Our target is glucokinase from Zymomonas mobilis (UniProt P21908): MEIVAIDIGGTHARFSIAEVSNGRVLSLGEETTFKTAEHASLQLAWERFGEKLGRPLPRAAAIAWAGPVHGEVLKLTNNPWVLRPATLNEKLDIDTHVLINDFGAVAHAVAHMDSSYLDHICGPDEALPSDGVITILGPGTGLGVAHLLRTEGRYFVIETEGGHIDFAPLDRLEDKILARLRERFRRVSIERIISGPGLGNIYEALAAIEGVPFSLLDDIKLWQMALEGKDNLAEAALDRFCLSLGAIAGDLALAQGATSVVIGGGVGLRIASHLPESGFRQRFVSKGRFERVMSKIPVKLITYPQPGLLGAAAAYANKYSEVE

And here is our starting binder, a nanobody: EVQLVESGGRLVRTGGSLRLSCAASGKKMASWAMGWFRQAPGKEREVVAAIKMGGMNTWHADFVKGRFTISRDNAKNTVYLQMNSLKPEDTAVYYCAAGTWYETLPSEYDYWGQGTQVTVSS

Structure prediction before any mutation:
Amino acid sequence: MEIVAIDIGGTHARFSIAEVSNGRVLSLGEETTFKTAEHASLQLAWERFGEKLGRPLPRAAAIAWAGPVHGEVLKLTNNPWVLRPATLNEKLDIDTHVLINDFGAVAHAVAHMDSSYLDHICGPDEALPSDGVITILGPGTGLGVAHLLRTEGRYFVIETEGGHIDFAPLDRLEDKILARLRERFRRVSIERIISGPGLGNIYEALAAIEGVPFSLLDDIKLWQMALEGKDNLAEAALDRFCLSLGAIAGDLALAQGATSVVIGGGVGLRIASHLPESGFRQRFVSKGRFERVMSKIPVKLITYPQPGLLGAAAAYANKYSEVE
Amino acid sequence: EVQLVESGGRLVRTGGSLRLSCAASGKKMASWAMGWFRQAPGKEREVVAAIKMGGMNTWHADFVKGRFTISRDNAKNTVYLQMNSLKPEDTAVYYCAAGTWYETLPSEYDYWGQGTQVTVSS
């Protein structure tokens, strides 16, 4: 059956026709991208998509939403659209829908993702286990955390706010980083470290610790400087980013009982070539007496472009296209 | 597995100059504090200079101030010691070390190189 898959962020929304059958996504059509500021509502963008395709849209939608999906009224920063789940079917003239958060969509995509889109980071270089828990985390604008249980040919996605748990320092430098960040944030979540803006937070703390003037840097420029090796302090910040990512990925894997770990998000792709050279693996496995257990957990990177549409379609297929 | 490998030590005349290098391998050390230590025969190992991760904050022992300069290049994973106006008293094995915070005591450093010999003749 055909559905409309939609991935809604703050400034952009992406639409595609997906074909789903027997709990699977068979295909995704050509993506159409709208600027959310140029359309007053989701309904208007939906109608524009139908006009662009020159045909009636399917009476089914799958929506990945870049924010919390629980509640009567859903809003995003920098997006004029207001979603009311209870009236969504009537407003779009559809029979069925699924509505999931954007990182839940990433988890659904992992369940359907071809192994060629999962690059090896560390641990055993083998396919993801067919049964067990997959810990999924992705630094981006924030830090997304989810887990995926696969069992008996089925899967279940648990969306979490795991990016908001506390940052735990593991050496003397990190003690001082935490002290500096407490002056700004009082409680320091791991998202303050492991996110796009997190590199800037680390950099500011290191500048203070070093006793050098802090320059207010654009996040894009700071990330570029760190990745290109153009500044000693920016490289130090990136190194601490990678160490902390390894530490928290290992902690979440322990807490969730994971048999594998998958890293996604826009930042994950940017640091892919740096992770093997960093202390990521050492921090991931250094869990005391559990080091041997941790060393057997494969860690993979999502390379699938824009997994939100695939994940939305997968969530619909998982809920509605199971027949028999 | 981190390895620190020092190079550049040799015989020089009093008043001469040397540059020591310490190349790290096995792991990027960009967020680590680094230090140079030395040990003369029959003496305890002593700190010569230390440098924070950014390279802008350095410390030098009084007996080398104005003569030695520590620096780092995180892109090359390397730390340097420029030694000028060398004296016979500078004769020692020079060691590179790495720790999570820079200190003056050897016990505060986690990784050590095997050393490079510097000999200053009169």
């Amino acid at each position: 059956m055909e559905i409309v898959a939609i991935d809604i962020g703050g400034t952009h929304a992406r639409f595609s026709i997906a074909e789903v059958s027997n709990g699977r996504v068979l295909s995704l059509g050509e993506e159409t991208t709208f600027k959310t500021a140029e359309h007053a509502s989701l309904q208007l963008a939906w109608e524009r998509f139908g006009e662009k395709l020159g045909r009636p849209l399917p009476r089914a939608a799958a929506i990945a939403w870049a924010g919390p999906v629980h509640g009567e009224v859903l809003k995003l920063t920098n997006n004029p659209w207001v979603l009311r789940p209870a009236t969504l079917n009537e407003k779009l003239d559809i029979d069925t829908h699924v509505l999931i958060n954007d990182f839940g969509a990433v988890a659904h995509a992992v369940a359907h993702m071809d192994s060629s889109y999962l690059d090896h980071i560390c641990g055993p270089d083998e396919a993801l286990p067919s049964d067990g828990v997959i810990t999924i985390l992705g630094p981006g604008t924030g830090l997304g955390v989810a887990h995926l249980l696969r069992t008996e040919g089925r899967y279940f996605v648990i969306e979490t706010e795991g990016g908001h748990i506390d940052f735990a320092p593991l050496d003397r430098l990190e003690d001082k980083i935490l002290a500096r960040l407490r002056e700004r944030f009082r409680r320091v979540s791991i998202e303050r470290i492991i996110s796009g803006p997190g590199l800037g937070n680390i950099y500011e703390a290191l500048a203070a610790i070093e006793g050098v003037p802090f320059s207010l840097l654009d996040d894009i420029k700071l990330w570029q400087m760190a990745l290109e090796g153009k500044d000693n302090l920016a490289e130090a910040a990136l190194d601490r980013f990678c160490l902390s990512l390894g530490a928290i990925a290992g902690d979440l894997a322990l807490a969730q009982g994971a048999t594998s770990v998958v890293i996604g998000g826009g930042v994950g792709l940017r640091i892919a070539s740096h992770l093997p050279e960093s202390g990521f693996r050492q921090r991931f496995v250094s869990k005391g007496r559990f080091e041997r257990v941790m060393s057997k957990i494969p860690v993979k990177l999502i390379t699938y472009p824009q997994p939100g549409l695939l994940g939305a379609a997968a969530a619909y297929a998982n809920k509605y296209s199971e027949v028999e | 597995e981190v390895q620190l490998v020092e190079s550049g030590g040799r015989l020089v005349r009093t008043g001469g100059s040397l540059r020591l290098s310490c190349a790290a391998s096995g792991k990027k050390m960009a967020s680590w504090a680094m230090g140079w230590f030395r040990q003369a025969p029959g003496k305890e190992r002593e700190v010569v200079a230390a440098i924070k991760m950014g390279g802008m904050n350095t410390w030098h022992a009084d007996f080398v101030k104005g003569r030695f300069t520590i620096s780092r290049d995180n892109a090359k994973n390397t730390v340097y010691l420029q030694m000028n106006s060398l004296k016979p008293e500078d004769t020692a094995v020079y060691y590179c070390a790495a720790g999570t915070w820079y200190e003056t005591l050897p016990s505060e450093y986690d990784y050590w190189g095997q050393g490079t010999q510097v000999t200053v003749s009169s």

The site is mostly helical. On the target it takes in D171 to K176, L206 to V212, G229 to L243, and E277 to Q282. The nanobody's CDR1 lies against target E235, D239 and R240, its CDR2 gathers around target E210, and its CDR3 meets target R172 and L173. Numbering runs sequentially along each chain, rather than by an antibody scheme.

All the structures and outcomes we discuss are a model's predictions, plausible but untested by experiment. Each mutant is built on, and compared with, the best design so far, which I call the template.

## Mutant 1: W32F/W101F

The predicted affinity conferred by W32F/W101F trails far behind that of the template. In the starting binder, W32 only grazes target D239 and R240, while W101 rests against target R172, L173, K176 and I209. With both rings made smaller, the model cannot place the nanobody reliably. We might suspect the lost bulk at 101, but this pair cannot separate the two replacements.

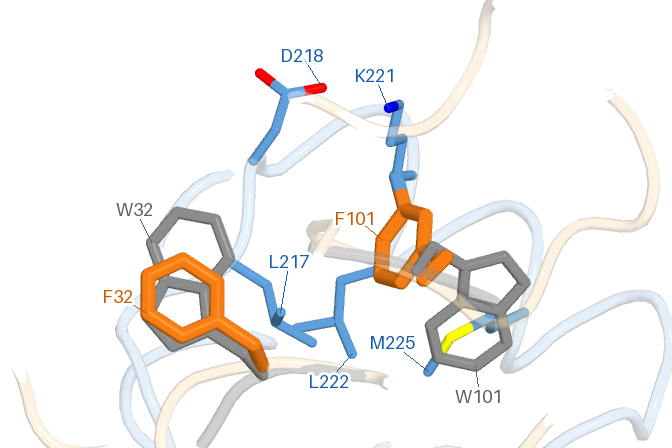
W32F/W101F with the old binder laid onto the new pose, showing old side chains in gray, new ones in orange, and target L217, D218, K221, L222 and M225 in blue. Here and below, any dashes link polar atoms that lie close in one sampled model; some don't hold up in repeat predictions, and the text doesn't count them.

## Mutant 2: S31G/W32Y

The model says S31G/W32Y strengthens the interface. Binder S31 lies against target A236, D239 and R240, hydrogen bonding to D239 and R240 through both side chain and backbone. Glycine keeps only the backbone bonds. Next door, Y32 trades tryptophan's glancing contacts for packing against target L243. Perhaps the smaller residues let the loop settle more comfortably, though neither gets the credit alone. This becomes our template.

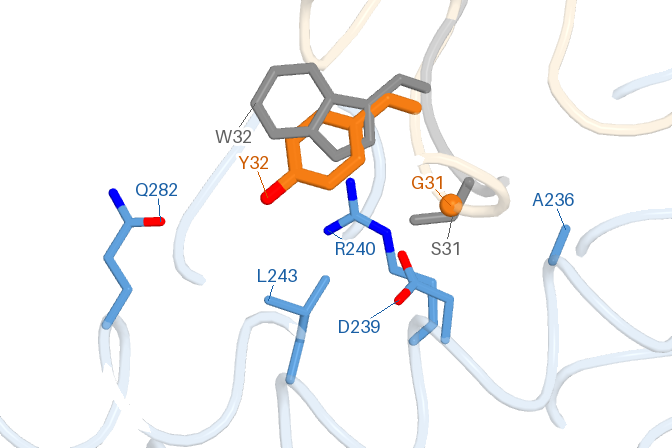
S31G/W32Y beside target A236, D239, R240, L243 and Q282.

## Mutant 3: W101Y

If W101Y were made, binding would probably be severely compromised. Where tryptophan covers target L173 and I209 and leans on R172 and K176, tyrosine yields no dependable arrangement of the complex. This time the replacement stands alone, so we can infer that the patch favors tryptophan's broad double ring. We keep W101.

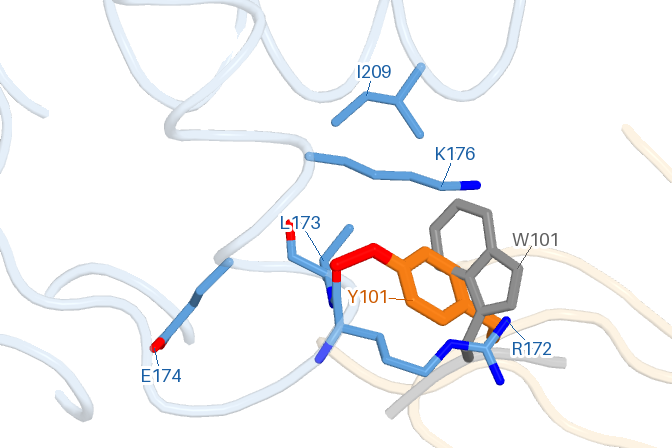
W101Y with target R172, L173, E174, K176 and I209.

## Mutant 4: G31L

G31L is expected to weaken the complex greatly. The template's glycine brings its backbone within hydrogen-bonding reach of target D239 and R240; with leucine, the binder's position becomes uncertain. A spot that accepts glycine or serine may simply lack room for a large branched side chain. The glycine stays.

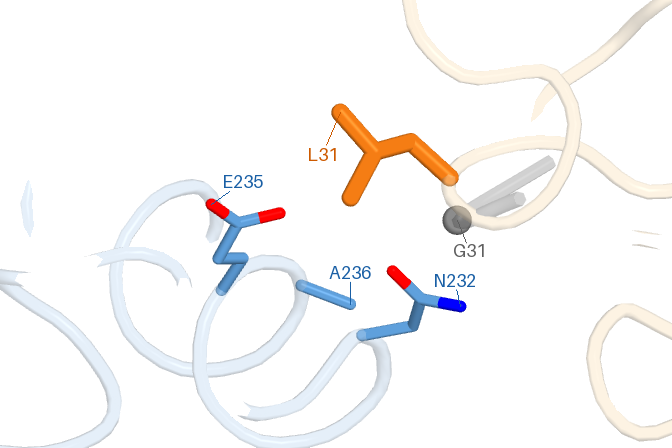
G31L, with the old binder laid onto the new pose, near target N232, E235 and A236.

## Mutant 5: M56H

With M56H, predicted binding weakens sharply. Binder M56 sits against target E210 and V212, and its backbone hydrogen bonds to E210. Histidine leaves us without a trustworthy structure to inspect. It is more polar than methionine, and plausibly a poor partner for the target's valine. The template is unchanged.

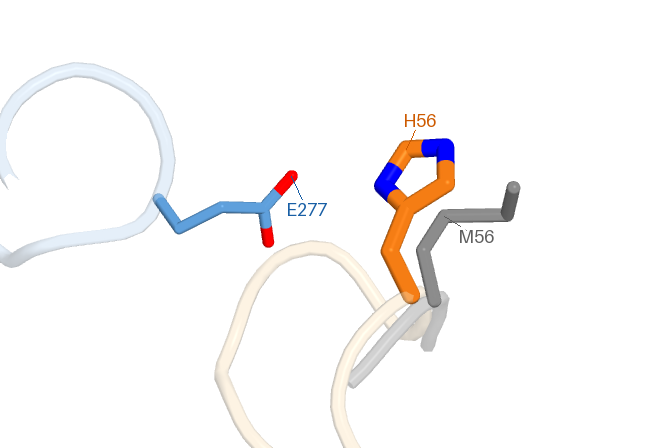
M56H, with the old binder superimposed on the new pose, alongside target E277.

## Mutant 6: M56F

From what the model says, M56F likely enhances binding. Phenylalanine retains the backbone bond to target E210 and the contact with V212. Its packing against E210 drops away, as does a hydrogen bond from binder N57 to that residue's backbone, so the contacts alone do not explain the gain. Taking methionine, histidine and phenylalanine together, my reading is that this position favors a nonpolar side chain, and a ring alone is not enough. We carry F56 forward.

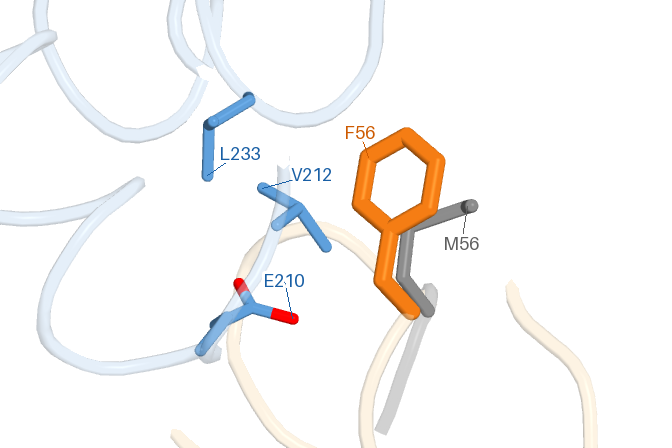
M56F beside target E210, V212 and L233.

## Mutant 7: K27L/G31V

The computed affinity with K27L/G31V falls far below the template's. Binder K27 lies along target S278 and G279 and hydrogen bonds to Q282, something a leucine side chain cannot do. Valine, meanwhile, adds bulk where G31 approaches target D239 and R240. No convincing complex emerges. Crowding at 31 would agree with G31L, but either replacement could contribute, and we keep neither.

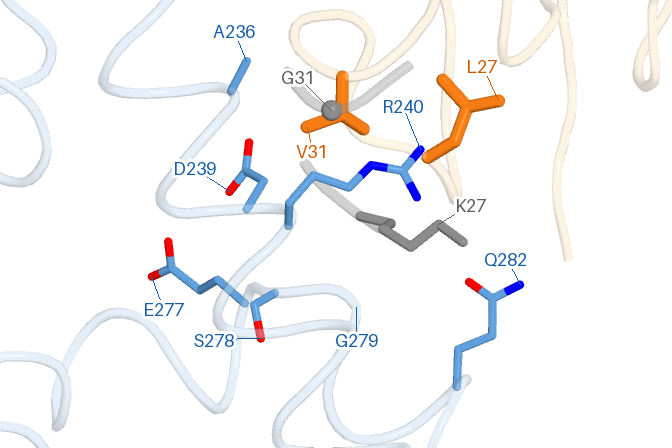
K27L/G31V with target A236, D239, R240, E277, S278, G279 and Q282.

## Mutant 8: G31D

The model says G31D weakens the interface drastically. You might imagine aspartate pairing with target R240, but target D239 is also close and carries a like charge. In place of glycine's backbone bonds to those residues, we get no settled binding mode. Repulsion may matter, although size would account for the uncharged leucine as well. We stay with G31.

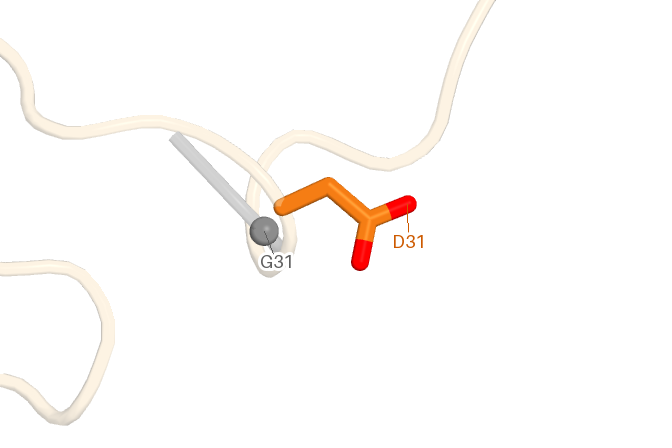
G31D, with the old binder laid onto the new pose and no target residue near enough to draw.

## Mutant 9: K27Q/G31E

If we made K27Q/G31E, binding would probably suffer badly. Glutamine could in principle preserve lysine's hydrogen bond to target Q282, but the predicted complex is too uncertain to tell. Glutamate brings both bulk and negative charge to glycine's place beside target D239. The single replacements at 31 make it the likelier cause, without clearing K27Q. The template stands.

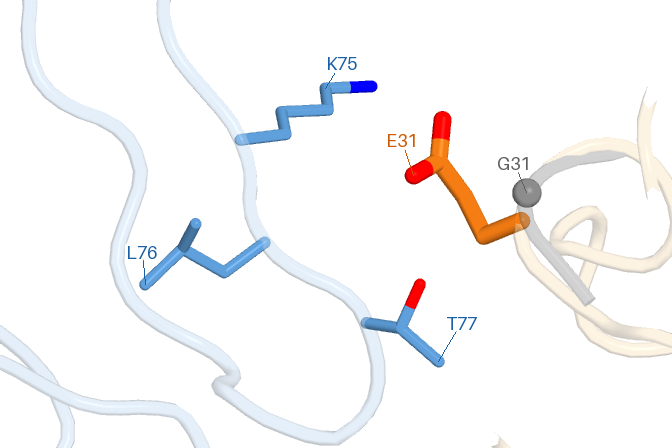
G31E, with the old binder overlaid on the new pose, near target K75, L76 and T77.

## Mutant 10: K27R/M53W

K27R/M53W is expected to strengthen the complex. Arginine does what lysine does, lying along target S278 and G279 and bonding to Q282. The visible change is at binder position 53. Methionine touches target L173 and A236; tryptophan keeps those, extends to L206, I209 and E210, and hydrogen bonds to the backbone of L206. Binder N57 also regains its bond to the backbone of target E210.

Tryptophan seems well suited here, offering a wide nonpolar face and a ring NH that can donate to a carbonyl. Still, no mutant isolates it from K27R. Both enter the template.

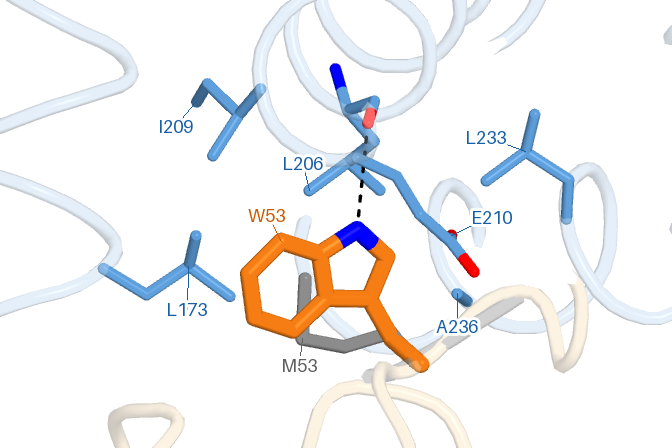
M53W among target L173, L206, I209, E210, L233 and A236.

## Mutant 11: T100N/Y111L

With T100N/Y111L, modelled binding holds about steady. Like threonine, binder N100 contacts target D171 and shares a backbone hydrogen bond with L173, and it adds a bond to the backbone of R172. Binder Y111 only brushes target Q282, and leucine makes no lasting contact. Elsewhere, binder R27 gains packing against target Q282, and binder Y32 recovers a contact with target L243 that is absent from the current template. So extra contacts need not mean tighter predicted binding, and we leave the template as it is.

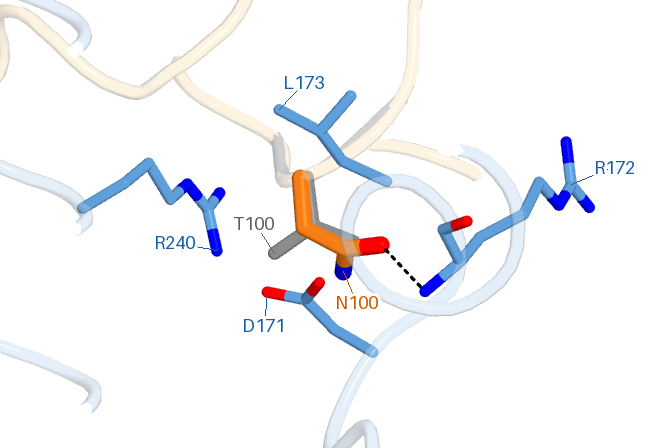
T100N beside target D171, R172, L173 and R240.

## Mutant 12: A30V

The affinity predicted for A30V trails the template's by a wide margin. Binder A30 touches target E235, and valine reaches A236 and D239 too. There are even gains elsewhere, including a salt bridge from binder K28 to target E277. But binder G31 loses its backbone bonds to target D239 and R240, and binder W53 loses its bond to target L206. The added bulk appears to shift the binder off those hydrogen bonds. We retain alanine.

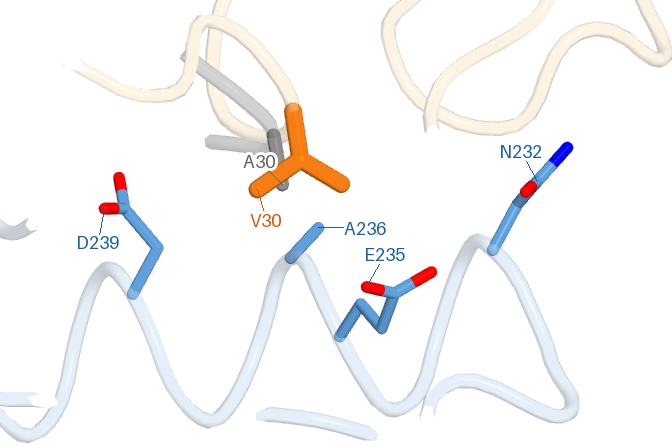
A30V with target N232, E235, A236 and D239.

## Mutant 13: A30Y

According to the model, A30Y greatly weakens the interface. Alanine's methyl group against target E235 gives way to a large ring, and the nanobody no longer finds a well-defined seat. Together with valine, this suggests that space at position 30 is tight. A30 stays.

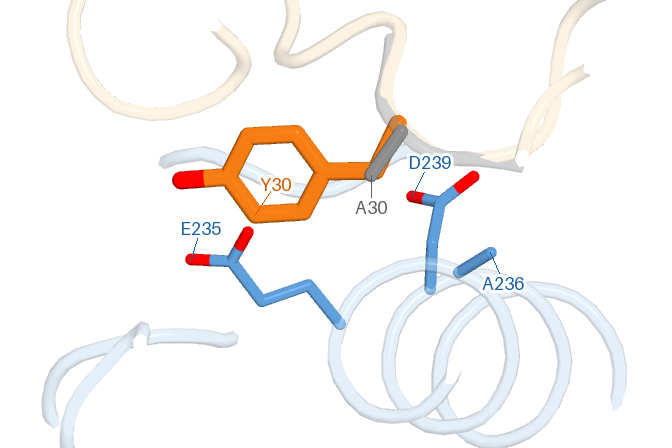
A30Y beside target E235, A236 and D239.

## Mutant 14: K52Y/T100S

Going by the model, K52Y/T100S likely has little effect on binding. Binder Y52 still rests on target E210 but lacks lysine's hydrogen bond to the backbone of I209. Binder S100 stays against target D171, exchanging the backbone bond with L173 for a bond to the backbone of R172. Other contacts shift both ways: binder E1 gains a salt bridge with target R281, for instance, while binder W53 loses contact with target E210. These changes may roughly cancel, and we adopt neither replacement.

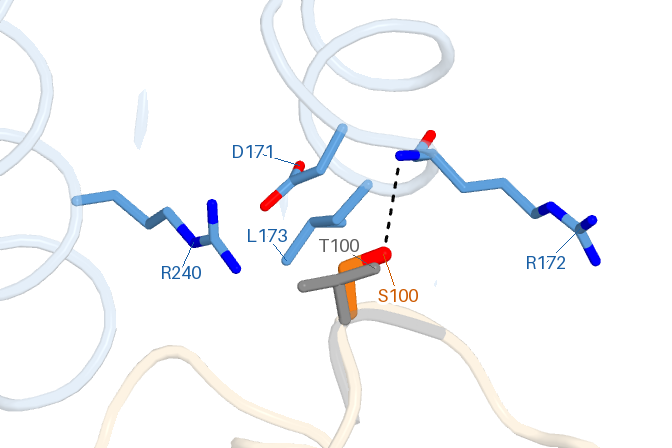
T100S with target D171, R172, L173 and R240.

## What this target wants

The best of the series is mutant 10, carrying K27R/S31G/W32Y/M53W/M56F relative to the start. It is predicted to bind far better than the starting nanobody, with a confidently modelled interface.

Here is its sequence: EVQLVESGGRLVRTGGSLRLSCAASGRKMAGYAMGWFRQAPGKEREVVAAIKWGGFNTWHADFVKGRFTISRDNAKNTVYLQMNSLKPEDTAVYYCAAGTWYETLPSEYDYWGQGTQVTVSS

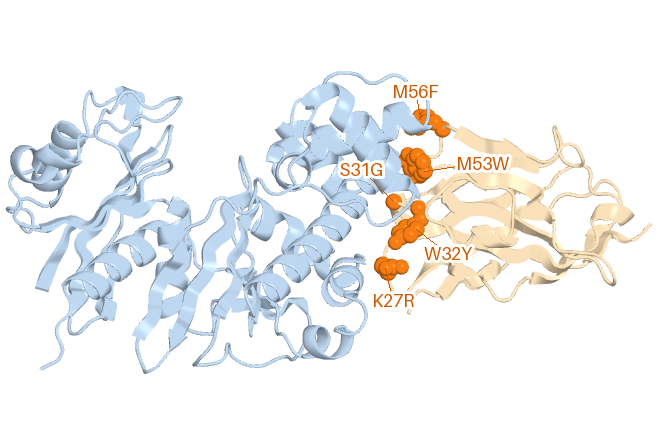
The whole final complex, with the target pale blue, the binder pale orange, and side chains that differ from the start as orange spheres.

So what do the predictions favor? They favor large aromatics on the target's nonpolar patches: binder W101 over L173 and I209, W53 reaching from L173 to L206, and F56 against V212. Around these sits a polar network, retained though not tested directly. The binder's backbone from 54 to 57 bonds to target E210, framework R72 and N74 bond to target N232, and binder E103 and E108 form salt bridges with target R172.

In CDR1, they favor small residues against the target helix, alanine at 30 and glycine at 31, accompanied by Y32 and a long hydrogen-bond donor such as arginine at 27. Binder positions 52, 100 and 111 look more forgiving, at least in the pairs tried. The predictions argue against bulk at 30, bulky or acidic side chains at 31, histidine at 56, and a smaller ring at 101.